Side-chain swaps in a minibinder against the toxin RelE

The target is the addiction module toxin RelE from Lactobacillales.

Target sequence: MYEIEAYEDKNGHSEIKDWLDELNESKQKDDQKVLKKVRYQLKVLAELGPDIRPPHSKILKGYKYPIMELRPQPERIFYASYNGESFVLLSHYMKKQNKTDERQVEHAITLLEDWLKRKGKQ

Starting binder: MEALEKLSKELREDLEEFLNFIKESGVKITKEQLRRIIISAFPTEDEETLKIYDQVVDEFMAQ

Predicted structure:
């Protein structure tokens, strides 16, 4: 099984953890449905790792790092492989259009670079 | 699937969405992996529901 970590900045803040906490505390039925999708998609990711495939996980091409996304519709979760046996969850965003928002991917890349730098690896 | 109809409406709908997710992903998944994921993602202490989960797994893998 693969380990799944959530990005935290230098102060311990995590937009992914904050978002999941918001979903968990929400009384909105739609938010609870998104949380359920996130939970089972993360369980599948942990079991299958890189074998999870489109349409539910995608490697985004044309960026500095291989950023992947999960699709707990209508949300997207950006994540990356880390150290060969782990994934790091970076950020999330609600997709309003069919096209990937490049600013959201660049945000995820910024978080990944911070993660790699602070975990003390080359 | 016959086993899914034995579940409450909400759990049935949630499990149907999950099973569709697995099917659409095209991944190769073992019966044991699928069972572990279902139990972890849709936890229950009800022994009858756990038996229904086993039936769901069997029916899904037989397709």
């Amino acid at each position: 099984m693969y380990e799944i970590e959530a990005y935290e900045d230098k102060n311990g803040h995590s937009e992914i953890k904050d978002w999941l906490d918001e979903l968990n505390e929400s009384k909105q039925k739609d938010d609870q449905k998104v949380l359920k999708k996130v939970r089972y998609q993360l369980k599948v990711l942990a079991e299958l790792g890189p074998d999870i495939r489109p349409p539910h996980s995608k490697i985004l091409k044309g960026y500095k790092y291989p950023i992947m996304e999960l699709r707990p519709q209508p949300e997207r979760i950006f994540y990356a492989s880390y150290n060969g046996e782990s994934f790091v969850l970076l950020s999330h965003y609600m997709k309003k259009q069919n096209k990937t928002d490049e600013r959201q991917v660049e945000h995820a890349i910024t978080l990944l670079e911070d993660w790699l730098k602070r975990k003390g690896k080359q | 699937m016959e086993a899914l109809e034995k579940l409450s409406k909400e759990l049935r709908e949630d499990l149907e969405e999950f099973l569709n997710f697995i099917k659409e992903s095209g991944v190769k998944i073992t019966k044991e992996q699928l069972r572990r994921i279902i139990i972890s993602a849709f936890p229950t202490e009800d022994e009858e529901t756990l038996k229904i989960y086993d039936q769901v797994v069997d029916e899904f893998m037989a397709q």

Every structure and every effect on binding described here comes from computation rather than experiment.

What happens when F21S and S25D are made together in helix 2 of the starting binder, the first template? Phe21 lies against the target's Tyr40, Gln41, Val44 and His56, while Ser25 grazes its Pro54, Pro55 and His56. Predicted binding is much weaker, and the template stays. The variant has no reliable modelled position on RelE. Losing a large aromatic ring is a plausible cause, though the new charge may contribute.

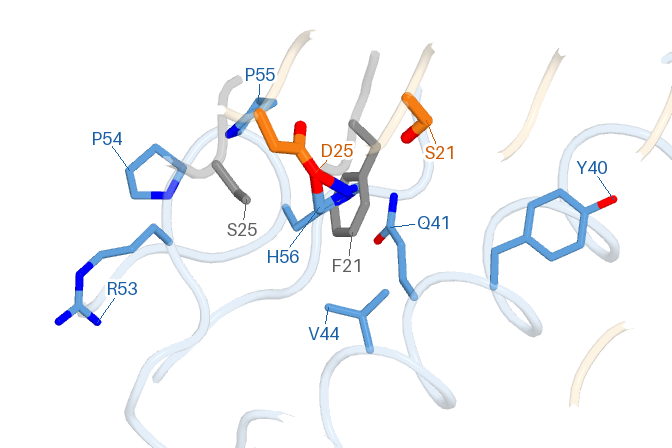
F21S and S25D near target Tyr40, Gln41, Val44 and His56, with old side chains gray, new ones orange and target residues blue. Dashes in these pictures mark polar contacts in a single prediction; the discussion ignores those that don't recur across predictions.

The binder's Glu17, also in helix 2, only brushes target Lys37 and Tyr40, so what does E17I do? The swap is expected to hurt badly and is dropped. No trustworthy arrangement of the complex emerges, and the light original contacts do not explain why. Isoleucine branches close to the backbone and may sit awkwardly at this point in the helix.

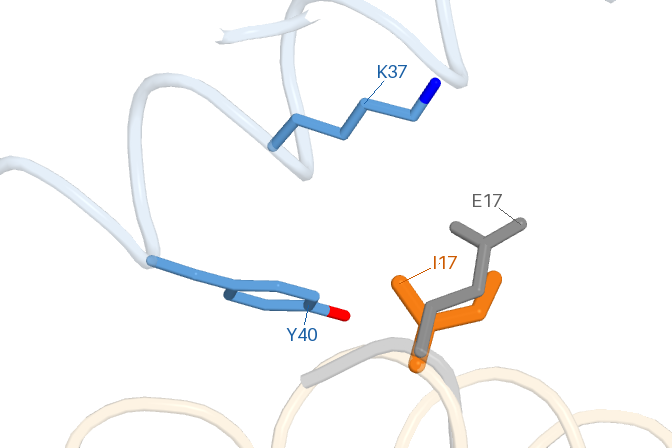
E17I beside target Lys37 and Tyr40.

How does the binder fare with E24A and V27I? Glu24 in helix 2 hydrogen-bonds to target His56, and Val27 in the following loop rests on target Leu48. The modelled interaction gets weaker, so neither swap is kept. Ile27 still meets Leu48, and binder Asp14 gains a salt bridge to target Lys33, but Ala24 hardly reaches target Pro55 and His56. The missing hydrogen bond, the bulkier loop residue or both could be responsible.

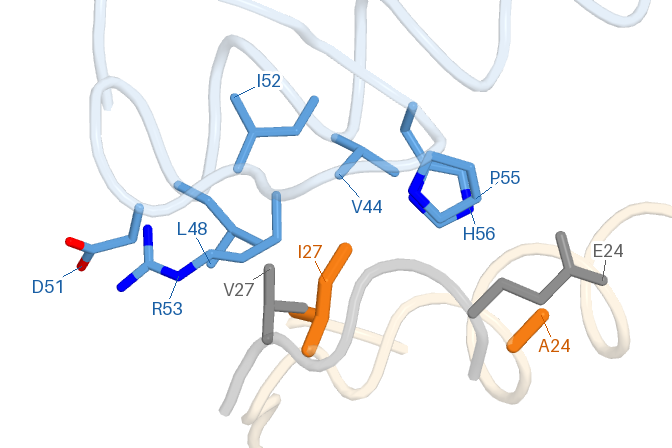
E24A and V27I with target Leu48, Arg53, Pro55 and His56.

What follows from F18I and F21W in helix 2? Both phenylalanines touch target Tyr40, and Phe21 also meets Gln41, Val44 and His56. Predicted binding is stronger, and this variant becomes the template. Ile18 lies against target Tyr40 and Val44. Trp21 leaves Tyr40 but keeps the other partners, reaches target Ile52 and Leu70, and hydrogen-bonds to the backbone of Arg53. Binder Asp14 and Glu17 now engage Tyr40, while binder Ser40 loses its hydrogen bond to target Lys43. Tryptophan's broader ring and NH donor probably suit this site, although the two swaps cannot be credited separately.

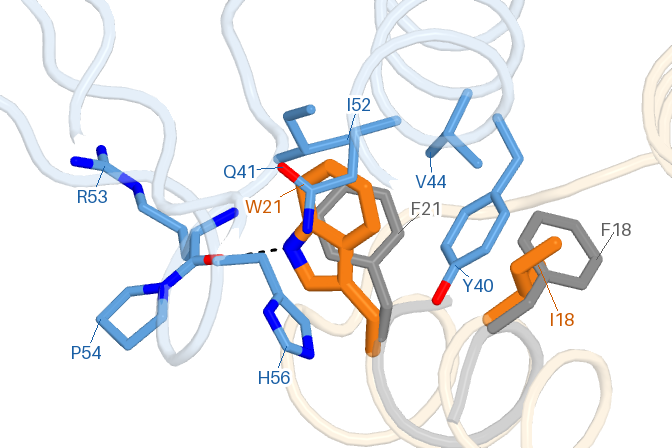
F18I and F21W among target Tyr40, Val44, Ile52, Arg53 and His56, with the old binder laid onto the new pose.

In helix 3, binder Ile37 contacts target Val44 and Glu47. What is the effect of I37V? Predicted binding is about the same, and the template keeps isoleucine. The shorter valine retains Glu47 but no longer reaches Val44, suggesting that this particular contact adds little.

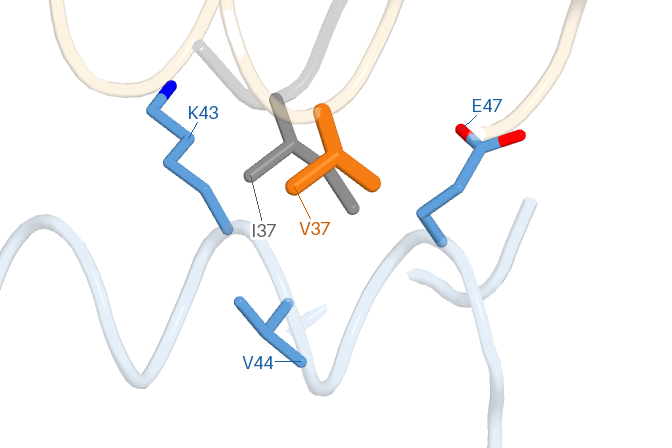
I37V next to target Lys43, Val44 and Glu47.

What do E17D and S25M do in helix 2? In the current template, Glu17 lies against target Tyr40 and His56 and hydrogen-bonds to both, while Ser25 touches target Ile52 and Arg53 and hydrogen-bonds to the latter's backbone. The pair is expected to help, and both swaps are carried forward. Asp17 preserves the glutamate's contacts. Met25 stays on Ile52 and Arg53 without the hydrogen bond, and binder Ile22 loses touch with target Leu48. Methionine's flexible, nonpolar chain may fit the target loop better, but the shorter acid could also matter.

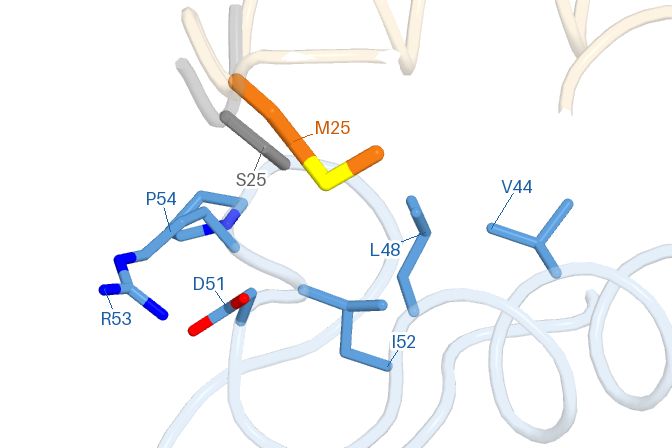
S25M near target Leu48, Ile52 and Arg53.

With binder Asp17 now touching and hydrogen-bonding to target Tyr40 and His56, how does D17L turn out? The modelled interaction gets much stronger, making this variant the template. Leu17 itself only skims Tyr40, but its neighbors rearrange. Binder Asp14 gains a hydrogen bond to Tyr40 and settles against target Lys36. Trp21 picks up target Lys37 while giving up Val44, Ile52 and the bond to Arg53. The benefit is probably indirect: leucine favors a helix far more than aspartate does, carries no charge that must shed water, and lacks the early branch of the isoleucine tried here before.

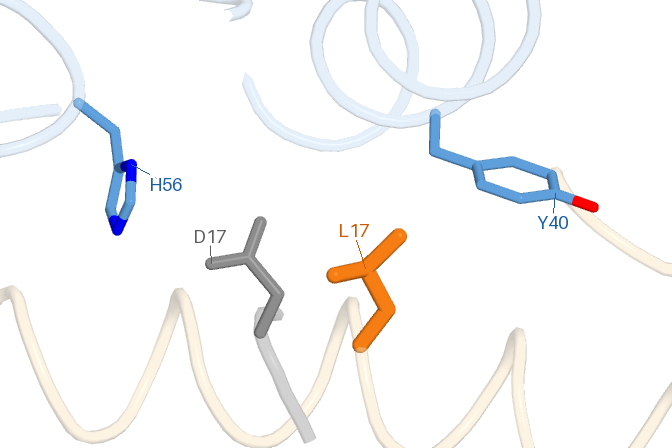
D17L beside target Tyr40 and His56.

What comes of combining L17I with A41G? Binder Leu17 lightly touches target Tyr40, and Ala41 in helix 3 sits against the same residue. Predicted binding is far weaker, and the template is unchanged. The complex is too uncertain for new contacts to be read. Both swaps tend to make helices less stable, and glycine also removes a methyl group beside Tyr40, so either could be at fault.

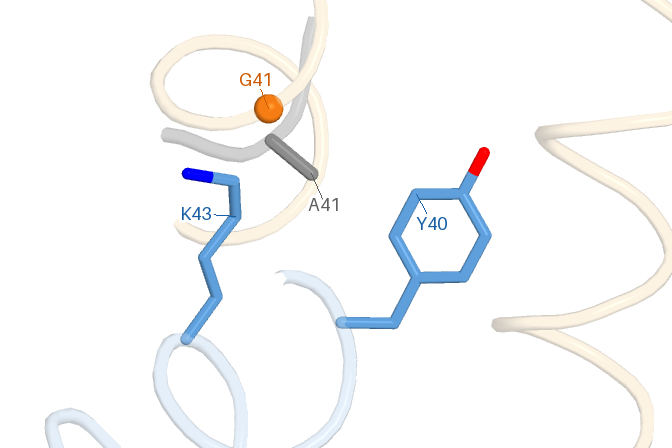
A41G with target Tyr40 and Lys43.

Binder Ile18 rests on target Tyr40, and Trp21 now spans target Lys37, Tyr40, Gln41 and His56. What happens with I18D and W21E? These swaps are expected to hurt greatly and are discarded. Asp18 still touches Tyr40, adding a backbone hydrogen bond, while Glu21 lies against target Pro55 and His56. Helix 3 gains some contacts, but binder Asp14 and Glu24 lose their hydrogen bonds to Tyr40 and His56, respectively. Small acids probably cover this patch poorly compared with the nonpolar residues they replace.

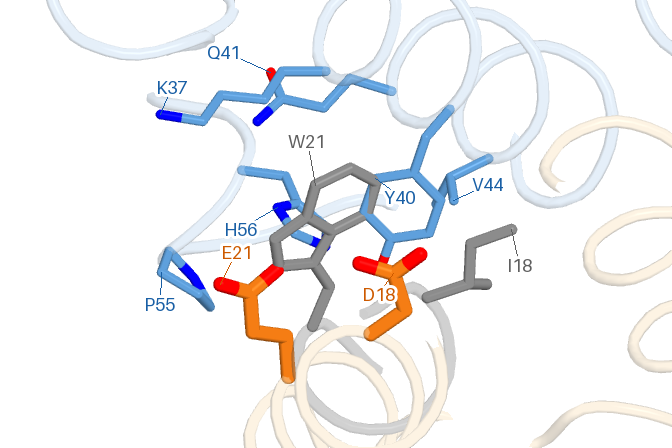
I18D and W21E among target Lys37, Tyr40, Gln41, Pro55 and His56.

What does W21E do alone, replacing the ring that meets target Lys37, Tyr40, Gln41 and His56? The modelled interaction again gets much weaker, so tryptophan stays. Glu21 hydrogen-bonds to Tyr40 and His56 and touches Pro55, but binder Asp14 comes away from Tyr40, and binder Arg36 ends up near the likewise positive target Lys43. This swap is enough for a large loss, which suggests that new hydrogen bonds cannot replace the ring's broad surface.

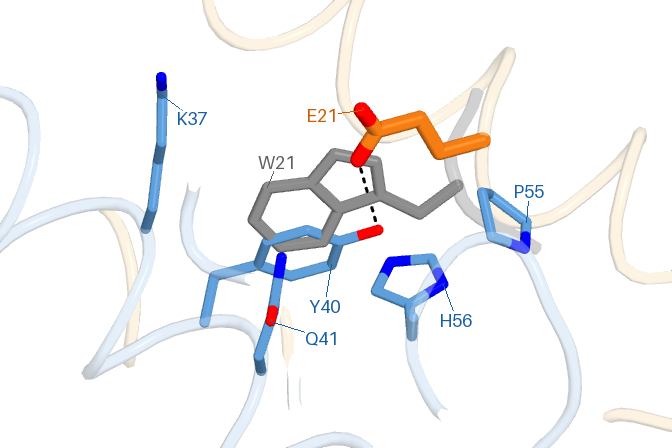
W21E with target Lys37, Tyr40, Gln41, Pro55 and His56.

How do I18L and V27F affect the complex, given that binder Ile18 touches target Tyr40 and Val27 touches target Leu48 and Arg53? Predicted binding is much weaker, and the template stands. Leu18 keeps Tyr40 and Phe27 meets target Val44, Leu48 and Ile52, but the binder shifts on RelE. Trp21 trades target Lys37, Tyr40 and His56 for Val44 and Leu70. The bulky loop residue may push the binder out of place, though a role for Leu18 cannot be excluded.

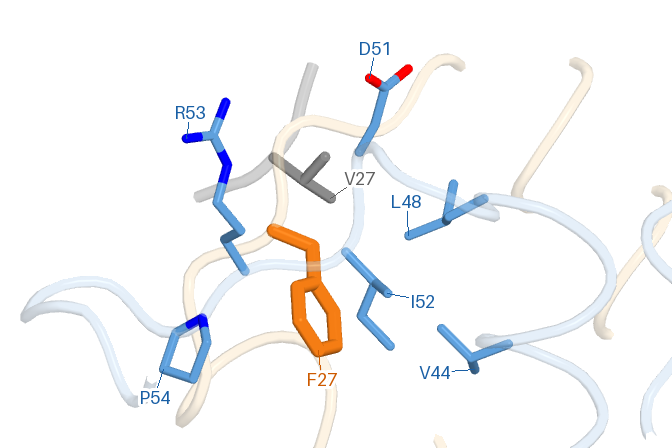
V27F near target Val44, Leu48, Ile52 and Arg53.

What about W21Y with E24S? Binder Trp21 covers target Lys37, Tyr40, Gln41 and His56, while Glu24 lies along target Pro55 and His56 and hydrogen-bonds to the histidine. The combination is expected to hurt severely and is not adopted. Tyr21 contacts target Gln41, Val44 and His56, and Ser24 keeps only the hydrogen bond. Other helix 2 residues gain contacts, but binder Met25 leaves target Arg53 and Val27 leaves target Leu48. Both replacements are smaller, so reduced coverage is a reasonable explanation.

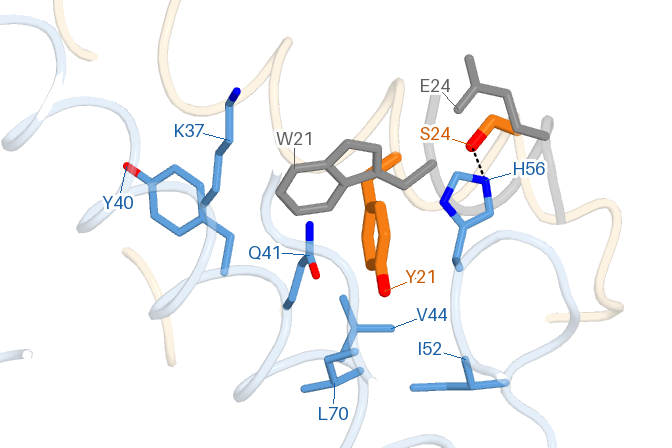
W21Y and E24S among target Lys37, Tyr40, Gln41, Val44 and His56.

The binder's Val27 sits against target Leu48 and Arg53, and its Ser40, in helix 3, against target Lys43. What results from V27K and S40Y? The modelled interaction gets far weaker, and both swaps are set aside. The variant cannot be placed on RelE with any certainty. Lysine may bring an unwelcome positive charge near Arg53, or tyrosine may crowd Lys43.

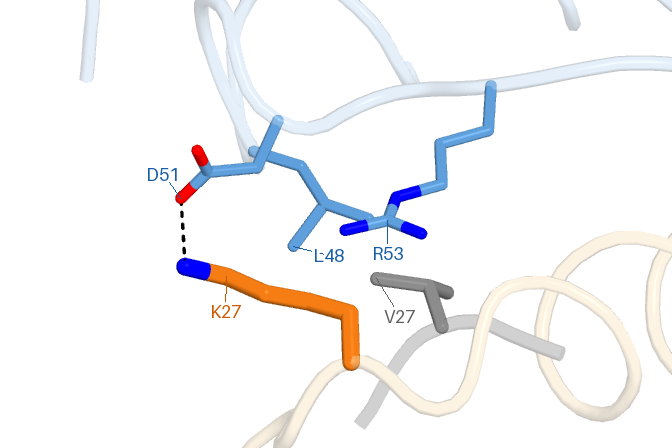
V27K beside target Leu48, Asp51 and Arg53.

How does S40A, at that same contact with target Lys43, compare with the template? Predicted binding is essentially unchanged, and serine is retained. Ala40 touches Lys43 just as serine does, so the hydroxyl group appears dispensable.

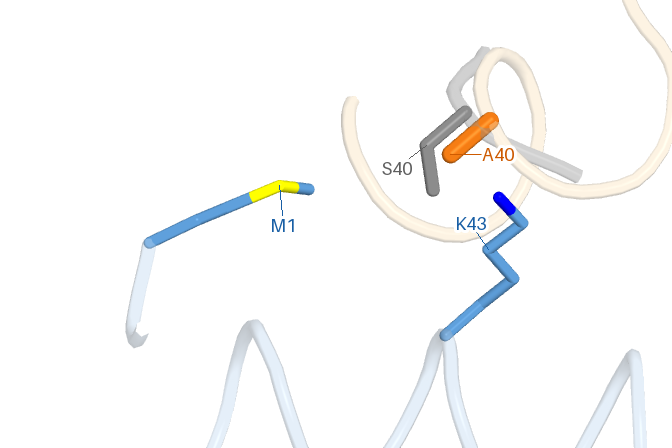
S40A with target Met1 and Lys43.

What is the result of M25Q and S40Q, where binder Met25 lies across target Ile52, Arg53 and His56, and Ser40 meets target Lys43? Predicted binding is much weaker, leaving the template in place. There is no dependable model of the new contacts. A polar amide may suit Ile52 less well than methionine does, or position 40 may have little room for a longer side chain.

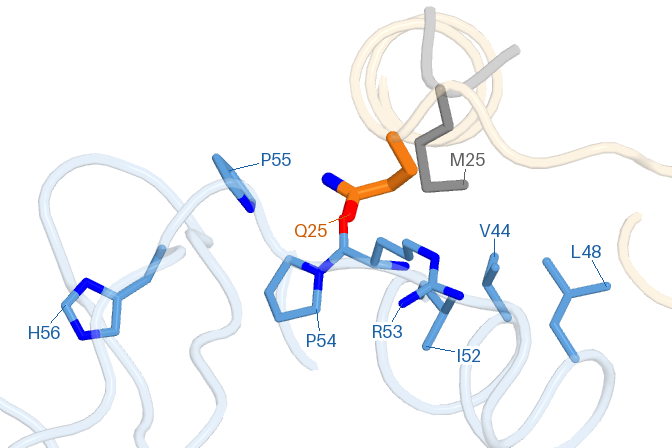
M25Q near target Ile52, Arg53 and His56.

Binder Leu17 grazes target Tyr40, and Arg36 in helix 3 forms a salt bridge with target Glu47. What do L17E and R36E do? They are expected to hurt a great deal, and neither is kept. Glu17 touches and hydrogen-bonds to Tyr40 as binder Asp14 loses those contacts, and Glu36 scarcely reaches Glu47. Binder Trp21 moves from target Lys37 toward Val44 and Arg53. Replacing a salt bridge with like charges is probably costly, and an acid at position 17 may also undo the benefit of leucine.

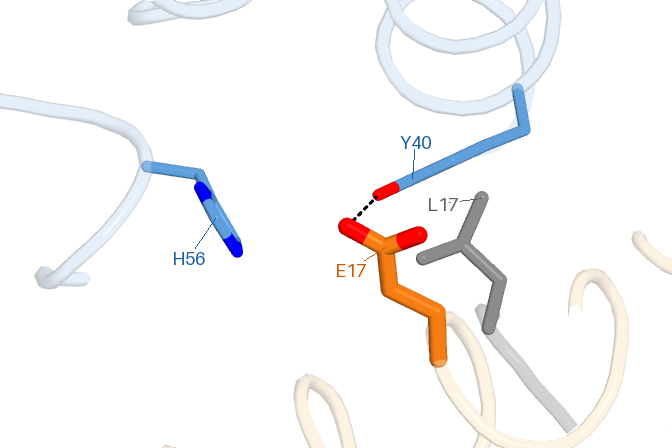
L17E beside target Tyr40 and His56.

What does V27I do by itself, where the binder's loop rests on target Leu48 and Arg53? The modelled interaction gets much weaker, so valine remains. No reliable bound arrangement is found, leaving no contacts to explain so large an effect from one extra carbon. A tight fit is plausible, since every variant that enlarges this residue has weaker predicted binding.

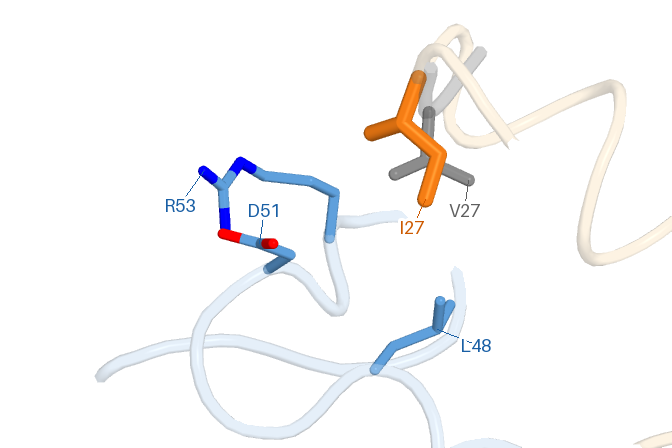
V27I with target Leu48, Asp51 and Arg53.

The best design overall carries E17L (by way of aspartate), F18I, F21W and S25M. Its predicted binding is far stronger than that of the starting binder, and its interface is modelled with confidence.

Final binder: MEALEKLSKELREDLELILNWIKEMGVKITKEQLRRIIISAFPTEDEETLKIYDQVVDEFMAQ

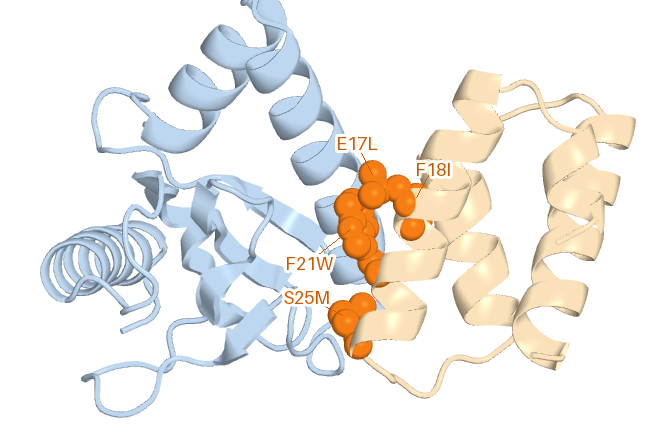
The whole final complex, with the target pale blue, the binder pale orange and side chains that differ from the start as orange spheres.

Against RelE, the predictions favor a largely nonpolar face on binder helix 2. Its center is Trp21, a broad aromatic spanning target Lys37, Tyr40, Gln41 and His56, flanked by Ile18 on target Tyr40 and Met25 on target Ile52, Arg53 and His56, though those two flanking choices are never tested alone. Position 17 does best with leucine, despite little direct contact. Around this core, the favored design pairs binder Asp14 with target Lys36 and Tyr40, Glu24 with target His56, and Arg36 with target Glu47.

Elsewhere on the binder, the predictions favor compact side chains: valine at 27 against target Leu48, isoleucine or valine at 37, serine or alanine at 40, and the original alanine at 41 beside target Tyr40. Single swaps argue most clearly against glutamate at 21, isoleucine or aspartate at 17, and isoleucine at 27. Paired swaps suggest, less firmly, avoiding other replacements for Trp21, acids at 18 or 36, shorter residues at 24, aspartate or glutamine at 25, large residues at 27 or 40, and glycine at 41.